Researcher: The target is a DUF2653 family protein from Bacillales, and the stretch used here may be one domain of it. The binder is an 81-residue minibinder.

Target sequence: MAIICEDDIINAICLSQAYHNNVALEQVEVELGYDEEQYSAEVFLPGKSIMLDAGDMVGALRMWVKEQMHMDPFASRIQLQFNENDGIYATVES

Starting binder sequence: NSKSGFLESYEKMSISEVISDILKAIKAIIKDIEEIKKSGKEEPTKEEIENVLGLINYLEFFIEVLKEKIEKKFEEEEGEQ

Predicted complex (target, then binder):
């Protein structure tokens, strides 16, 4: 089992969104949210913002798993988690 | 830009490699759906939904990568004339 910390979840989403929207990485800002039912990410881009749901977030994390953790992005089970000490994080199992 | 290696990896993928990953994503989605169906429950769990959606979004990402690479290839061929 591997862990993706909150900062790296943010980084994964920034990278995915910079590529998807064809903007520079430094032009992307991300805020994570959890309301005890749903995970979300607000993405701030030049001239607009968008909201991602948990599925979008896990999609970005599969890219991170492949590229940064060198794990199988297709077979890995990725789960978003929350606790008061660590905030939002993810677990990765193959 | 500390994340440049991440973006560079996708830019270096060949069209064939992108197609291969698209097919792997589709197979993973089918496998997950079949496992949910085999479990016999009426509703998938929140975790199962999130994982399938994550695979779908990952597939969508590679479809966009493929589209961009094909468009770039046609632009290069036209520019040579």
């Amino acid at each position: 089992m591997a862990i993706i910390c909150e900062d790296d979840i943010i980084n994964a989403i920034c990278l995915s969104q910079a590529y998807h929207n064809n903007v520079a990485l430094e032009q992307v800002e991300v805020e994570l949210g959890y309301d005890e039912e749903q995970y979300s990410a607000e993405v701030f881009l030049p001239g607009k913002s968008i909201m991602l749901d948990a599925g979008d977030m896990v999609g970005a994390l599969r890219m991170w798993v492949k590229e940064q953790m060198h794990m199988d992005p297709f077979a890995s089970r990725i789960q978003l988690q929350f606790n008061e000490n660590d905030g939002i994080y993810a677990t990765v199992e193959s | 830009n500390s994340k440049s290696g991440f973006l560079e990896s996708y830019e270096k993928m060949s069209i064939s490699e992108v197609i291969s990953d698209i097919l792997k994503a589709i197979k993973a989605i089918i496998k997950d759906i079949e496992e949910i169906k085999k479990s016999g429950k009426e509703e998938p769990t929140k975790e199962e939904i999130e994982n399938v959606l994550g695979l779908i979004n990952y597939l969508e990402f590679f479809i966009e990568v493929l589209k961009e690479k094909i468009e770039k290839k046609f632009e290069e061929e036209e520019g040579e004339q």

Researcher: The site on the target is mostly helical. It includes Leu15, Tyr19, Leu25, Ala54, Gly55, Asp56, Val58, Gly59, Arg62, Met63, Lys66 and Glu67, with Gln79 on a strand and Ala24, Glu37, Pro73 and Phe74 in loops. How is binding judged, and where does the starting binder sit?

Modeller: Both the complexes and the verdicts on binding are computed, from predicted structures and how well their interfaces score; nothing is measured, and whether any design really binds is unknown. The starting binder has no reliably predicted placement, so its contacts can't be read. It is the first parent sequence.

Researcher: Take binder helix 3 first. What does Gly54 to Phe do?

Modeller: It is predicted to impair binding, so the parent sequence stays. Neither version is placed reliably, so contacts can't explain the loss. The mutation swaps the smallest residue for a large aromatic one, and a lack of room is a possible reason.

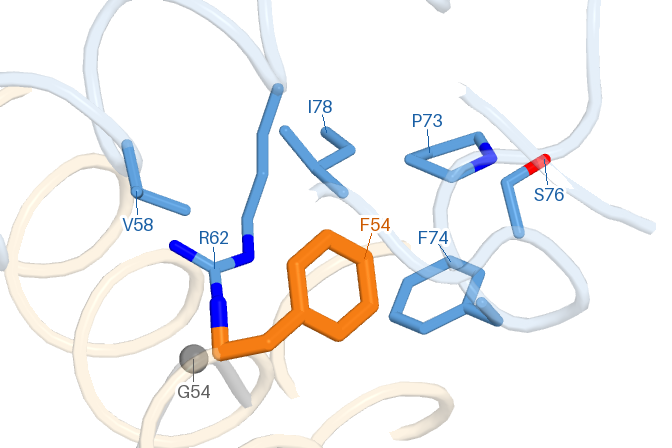
Gly54 to Phe on the binder, old side chain gray and new one orange, with target residues Val58, Arg62, Pro73, Phe74, Ser76 and Ile78 in blue. Each close-up shows one of several predicted models, with close polar atoms joined by dashes; the description keeps to bonds found in a majority of the models.

Researcher: And Ala28 to Ile, on helix 2?

Modeller: This variant is less likely to bind, by the model, and is not kept. Isoleucine is bulkier and equally nonpolar, but with no dependable pose before or after, the cause stays open.

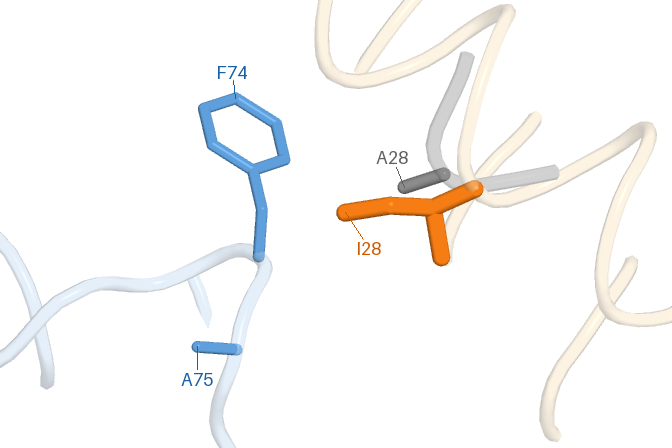
Ala28 to Ile on the binder, with target residues Phe74 and Ala75.

Researcher: What about a pair at the start of helix 3, Lys46 to Tyr with Glu47 to Ala?

Modeller: The prediction hardly moves, and the parent sequence stands. In the variant, Tyr46 finds no lasting partner on the target and Ala47 only grazes the target's Gln79. That fits a neutral result, though the parent's own contacts are unresolved.

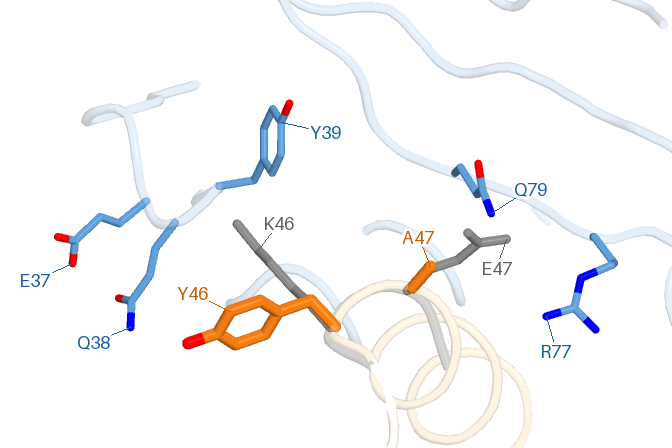
Lys46 to Tyr and Glu47 to Ala on the binder, with target residues Glu37, Gln38, Tyr39, Arg77 and Gln79.

Researcher: Further along helix 3, Tyr58 to Lys?

Modeller: A predicted loss, so Tyr58 remains. The mutation trades an aromatic ring for a positive charge, and the target's site already carries Arg62 and Lys66. Repulsion is a reasonable inference, but no trustworthy pose confirms it.

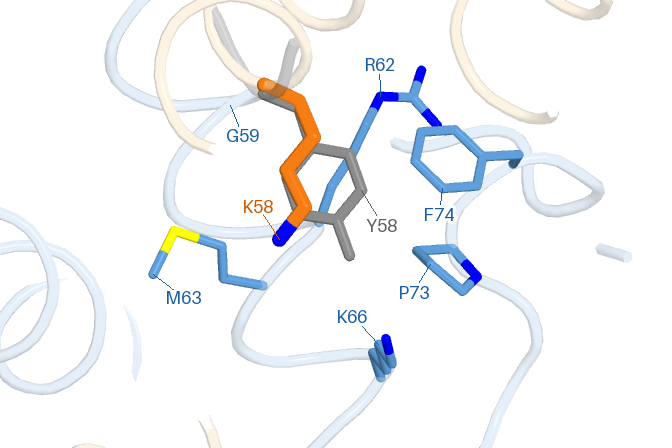
Tyr58 to Lys on the binder, with target residues Gly59, Arg62, Met63, Lys66, Pro73 and Phe74.

Researcher: Next, Glu11 to Trp on helix 1 together with Asn51 to Ser on helix 3.

Modeller: The modelled interface deteriorates, and neither mutation is carried forward. One adds a large aromatic residue and the other shortens a polar side chain. They are tested only together and without a clear pose, so the loss can't be assigned to either.

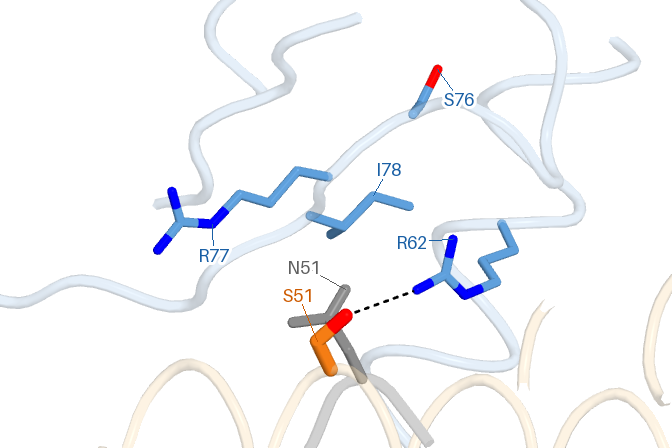
Asn51 to Ser on the binder, with target residues Arg62, Ser76, Arg77 and Ile78.

Researcher: Lys24 to Ala on helix 2, with Phe61 to Leu on helix 3?

Modeller: Together they are predicted to impair binding, and both are dropped. Position 24 loses a long charged chain, while position 61 loses an aromatic ring but stays nonpolar. Again, the pair can't be separated and the contacts are unresolved.

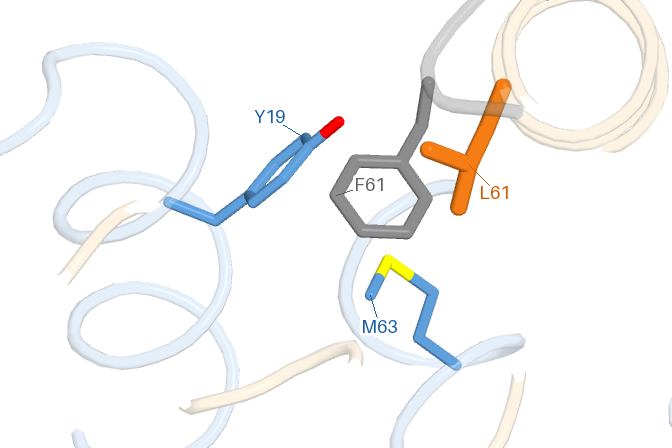
Phe61 to Leu on the binder, with target residues Tyr19 and Met63.

Researcher: Position 47 again, this time Glu47 to Trp alone.

Modeller: No real change is predicted, and the parent sequence is kept. Even a swap from an acid to a big aromatic ring leaves the outcome level, and the pose is too uncertain to show why.

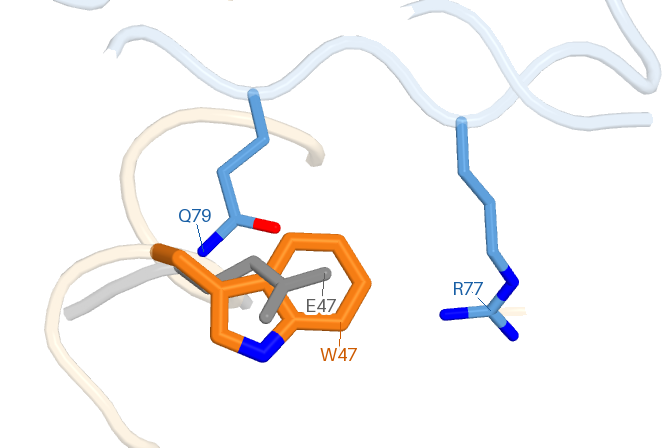
Glu47 to Trp on the binder, with target residues Arg77 and Gln79.

Researcher: Glu50 to Val, one turn along the same helix?

Modeller: It is predicted to improve binding, and Val50 enters the parent sequence. The new side chain nestles against the target's Ala54 and Val58. Both are nonpolar, so valine probably suits them better than a charged glutamate, whose own contacts were never resolved.

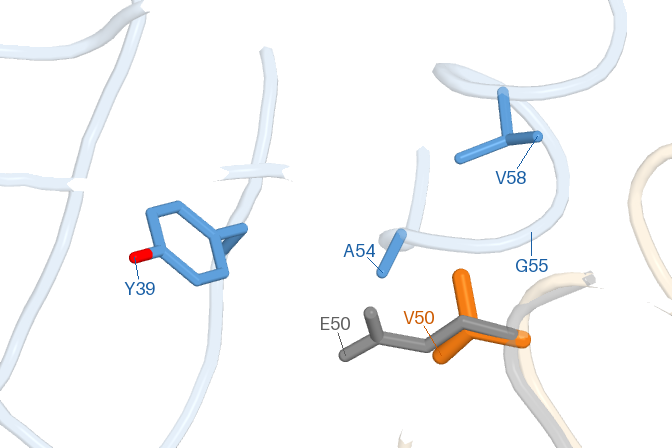
Glu50 to Val on the binder, with target residues Tyr39, Ala54, Gly55 and Val58.

Researcher: With Val50 in place, what do Glu47 to Asp and Phe61 to Met do together?

Modeller: There is a large predicted gain, and both are carried forward. The contacts don't account for it. Asp47 grazes the target's Gln79 just as Glu47 did, while Met61 touches Tyr19 and His20 only lightly, where Phe61 had packed against Tyr19 and Met63. Elsewhere, the binder's Leu55 now rests on the target's Phe74. Which mutation matters is not yet clear.

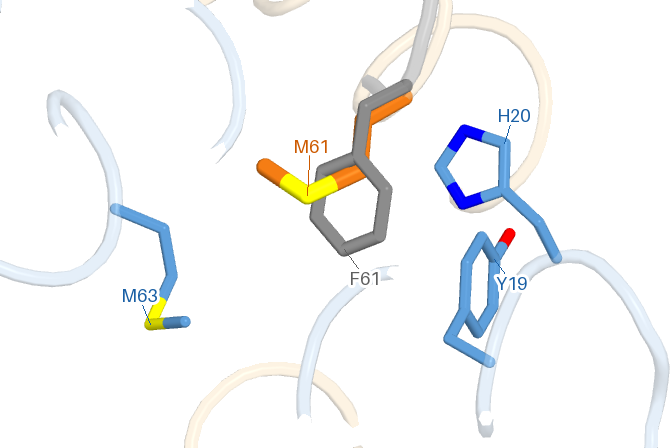
Phe61 to Met on the binder, with target residues Tyr19, His20 and Met63.

Researcher: Then Lys24 to Gln, with Asp47 back to Glu?

Modeller: The variant is less likely to bind, by the model, so Lys24 and Asp47 stay. Gln24 still lies against the target's Phe74, as Lys24 does, and Glu47 adds a light touch on Arg77 to the one on Gln79. Nothing in those contacts explains the loss, and the two mutations are not separated.

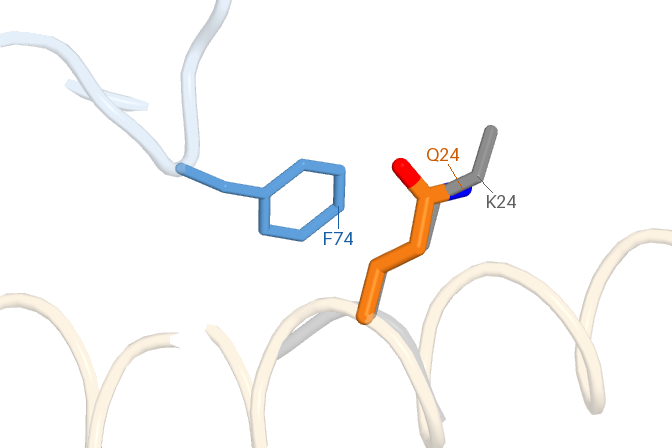
Lys24 to Gln on the binder, with target residue Phe74.

Researcher: Back to position 54, now Gly54 to Ser.

Modeller: The modelled interface improves, and Ser54 joins the parent sequence. Glycine made only slight contact with the target's Gly55, Val58, Gly59 and Arg62. Serine packs against Gly55 and Val58 and hydrogen-bonds to Arg62, although Asn51 gives up hydrogen bonds to Arg62 and to the backbone of Ile78. A small polar side chain probably fits here while giving Arg62 a partner.

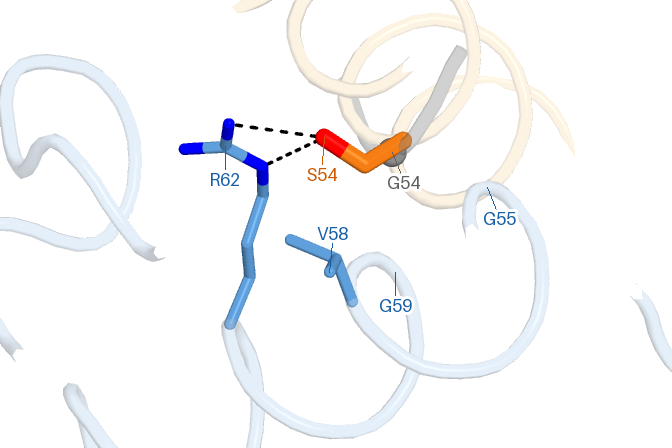
Gly54 to Ser on the binder, with target residues Gly55, Val58, Gly59 and Arg62.

Researcher: And its neighbour, Leu55 to Lys?

Modeller: A large predicted loss, so Leu55 is retained. Lys55 still packs against the target's Arg62 and Phe74, and its side chain even hydrogen-bonds to the backbone of Phe74. But it also brings a positive charge close to Arg62, and that repulsion is the likely problem. Asp21 loses its contact with Phe74 and Asp47 its hydrogen bond to Gln79.

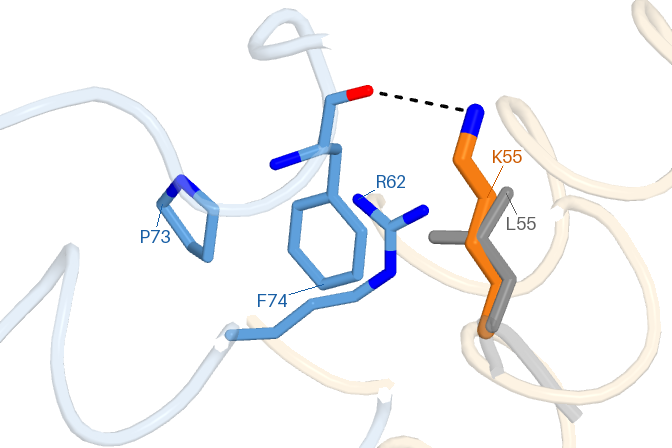
Leu55 to Lys on the binder, with target residues Arg62, Pro73 and Phe74.

Researcher: What if Met61 goes back to Phe, by itself?

Modeller: Binding is predicted to be far weaker, and Met61 stays. This isolates position 61, and methionine comes out well ahead. Yet Phe61 packs against the target's Tyr19 and Met63, where Met61 only brushes Tyr19, and Ser9 gains a hydrogen bond to Glu67. Leu55 does lose Phe74, but the contacts don't clearly explain so large a drop.

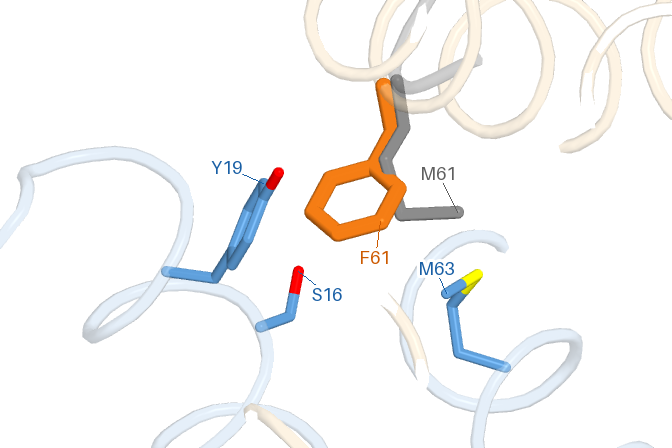
Met61 to Phe on the binder, with target residues Ser16, Tyr19 and Met63.

Researcher: Ser54 to His together with Leu55 to Glu?

Modeller: The modelled interface deteriorates badly, and neither is kept. The variant has no reliable placement, so the contacts of Ser54 with Gly55, Val58 and Arg62, and of Leu55 with Arg62 and Phe74, can no longer be counted on. A bulkier ring at 54 and a charge in place of a nonpolar side chain at 55 may both hurt, but their shares are unknown.

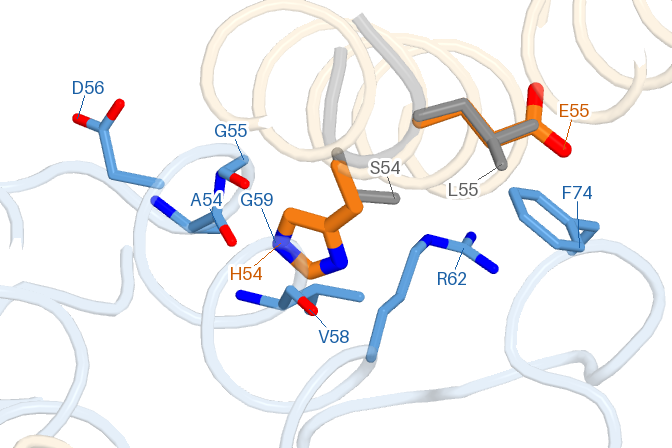
Ser54 to His and Leu55 to Glu, the variant laid onto the earlier design's pose, with target residues Ala54, Gly55, Asp56, Val58, Gly59, Arg62 and Phe74.

Researcher: Asp21 to Met on helix 2, with Asn57 to Val on helix 3?

Modeller: The pair brings a predicted gain, and both enter the parent sequence. Asp21 had a salt bridge to the target's Lys66 and touched Phe74; Met21 packs against both. Asn57 had hydrogen bonds to Asp56 and the backbone of Gly55; Val57 packs on Asp56 and Gly59 instead. Nonpolar packing may outweigh the lost polar bonds, though the two aren't tested apart.

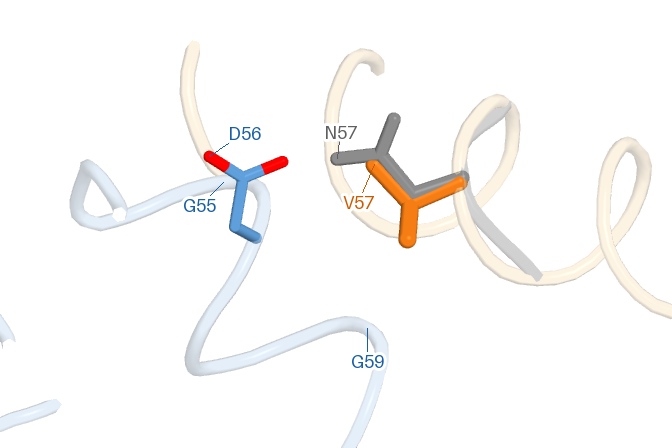
Asn57 to Val on the binder, with target residues Gly55, Asp56 and Gly59.

Researcher: And Lys24 to Arg?

Modeller: The prediction stays level, so Lys24 remains. Arginine keeps both the positive charge and the packing on the target's Phe74, which fits a neutral result. Leu55 regains contact with Phe74, without a visible benefit.

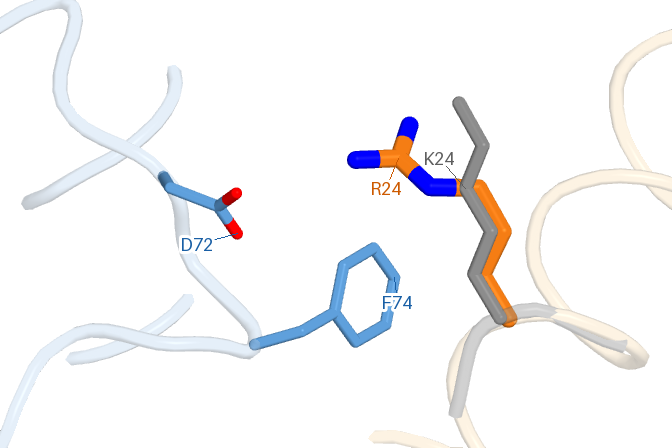
Lys24 to Arg on the binder, with target residues Asp72 and Phe74.

Researcher: Which design is best overall, then?

Modeller: The one carrying Met21, Asp47, Val50, Ser54, Val57 and Met61. It is predicted to bind far better than the starting binder, and its modelled interface is now confident.

Final binder sequence: NSKSGFLESYEKMSISEVISMILKAIKAIIKDIEEIKKSGKEEPTKDEIVNVLSLIVYLEMFIEVLKEKIEKKFEEEEGEQ

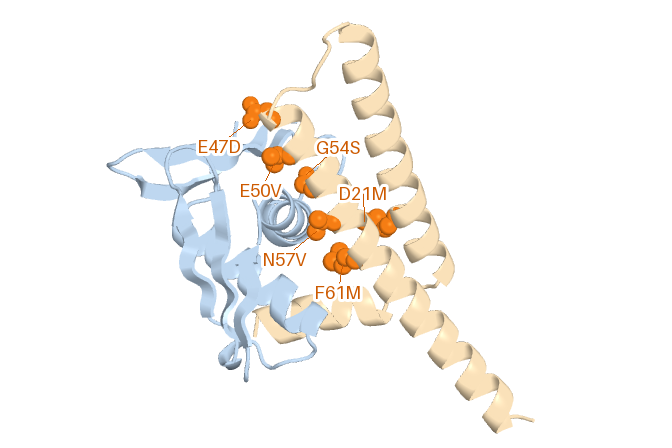
The whole final complex, target pale blue and binder pale orange, with the side chains that differ from the start as orange spheres.

Researcher: So what does this target want from a binder?

Modeller: The predictions favor a helix 3 that does most of the work. Position 50 wants a nonpolar side chain against the target's Ala54 and Val58. Position 54 wants a small polar one beside Gly55, Val58 and Arg62; phenylalanine loses there, as does histidine, though alongside a second mutation. Position 55 should stay nonpolar near Arg62: lysine alone is costly, and glutamate fails in a pair. Tyr58, which packs on Arg62, Met63, Pro73 and Phe74, is worth keeping. At 61, methionine clearly beats phenylalanine, despite making less contact.

Researcher: And the less certain positions?

Modeller: Nonpolar residues at 21 and 57 look favorable, but only as a pair. Position 47 tolerates several residues; aspartate sits in the best design, hydrogen-bonded to Gln79, but its own share is unproven. At 24, lysine and arginine do equally well. On helix 1, Phe6, Leu7 and Tyr10 pack on a patch including Leu15, Tyr19 and Met63, and no variant tests them. The main things to avoid are added positive charge near Arg62, bulk at position 54, and the assumption that more contact always means a better prediction.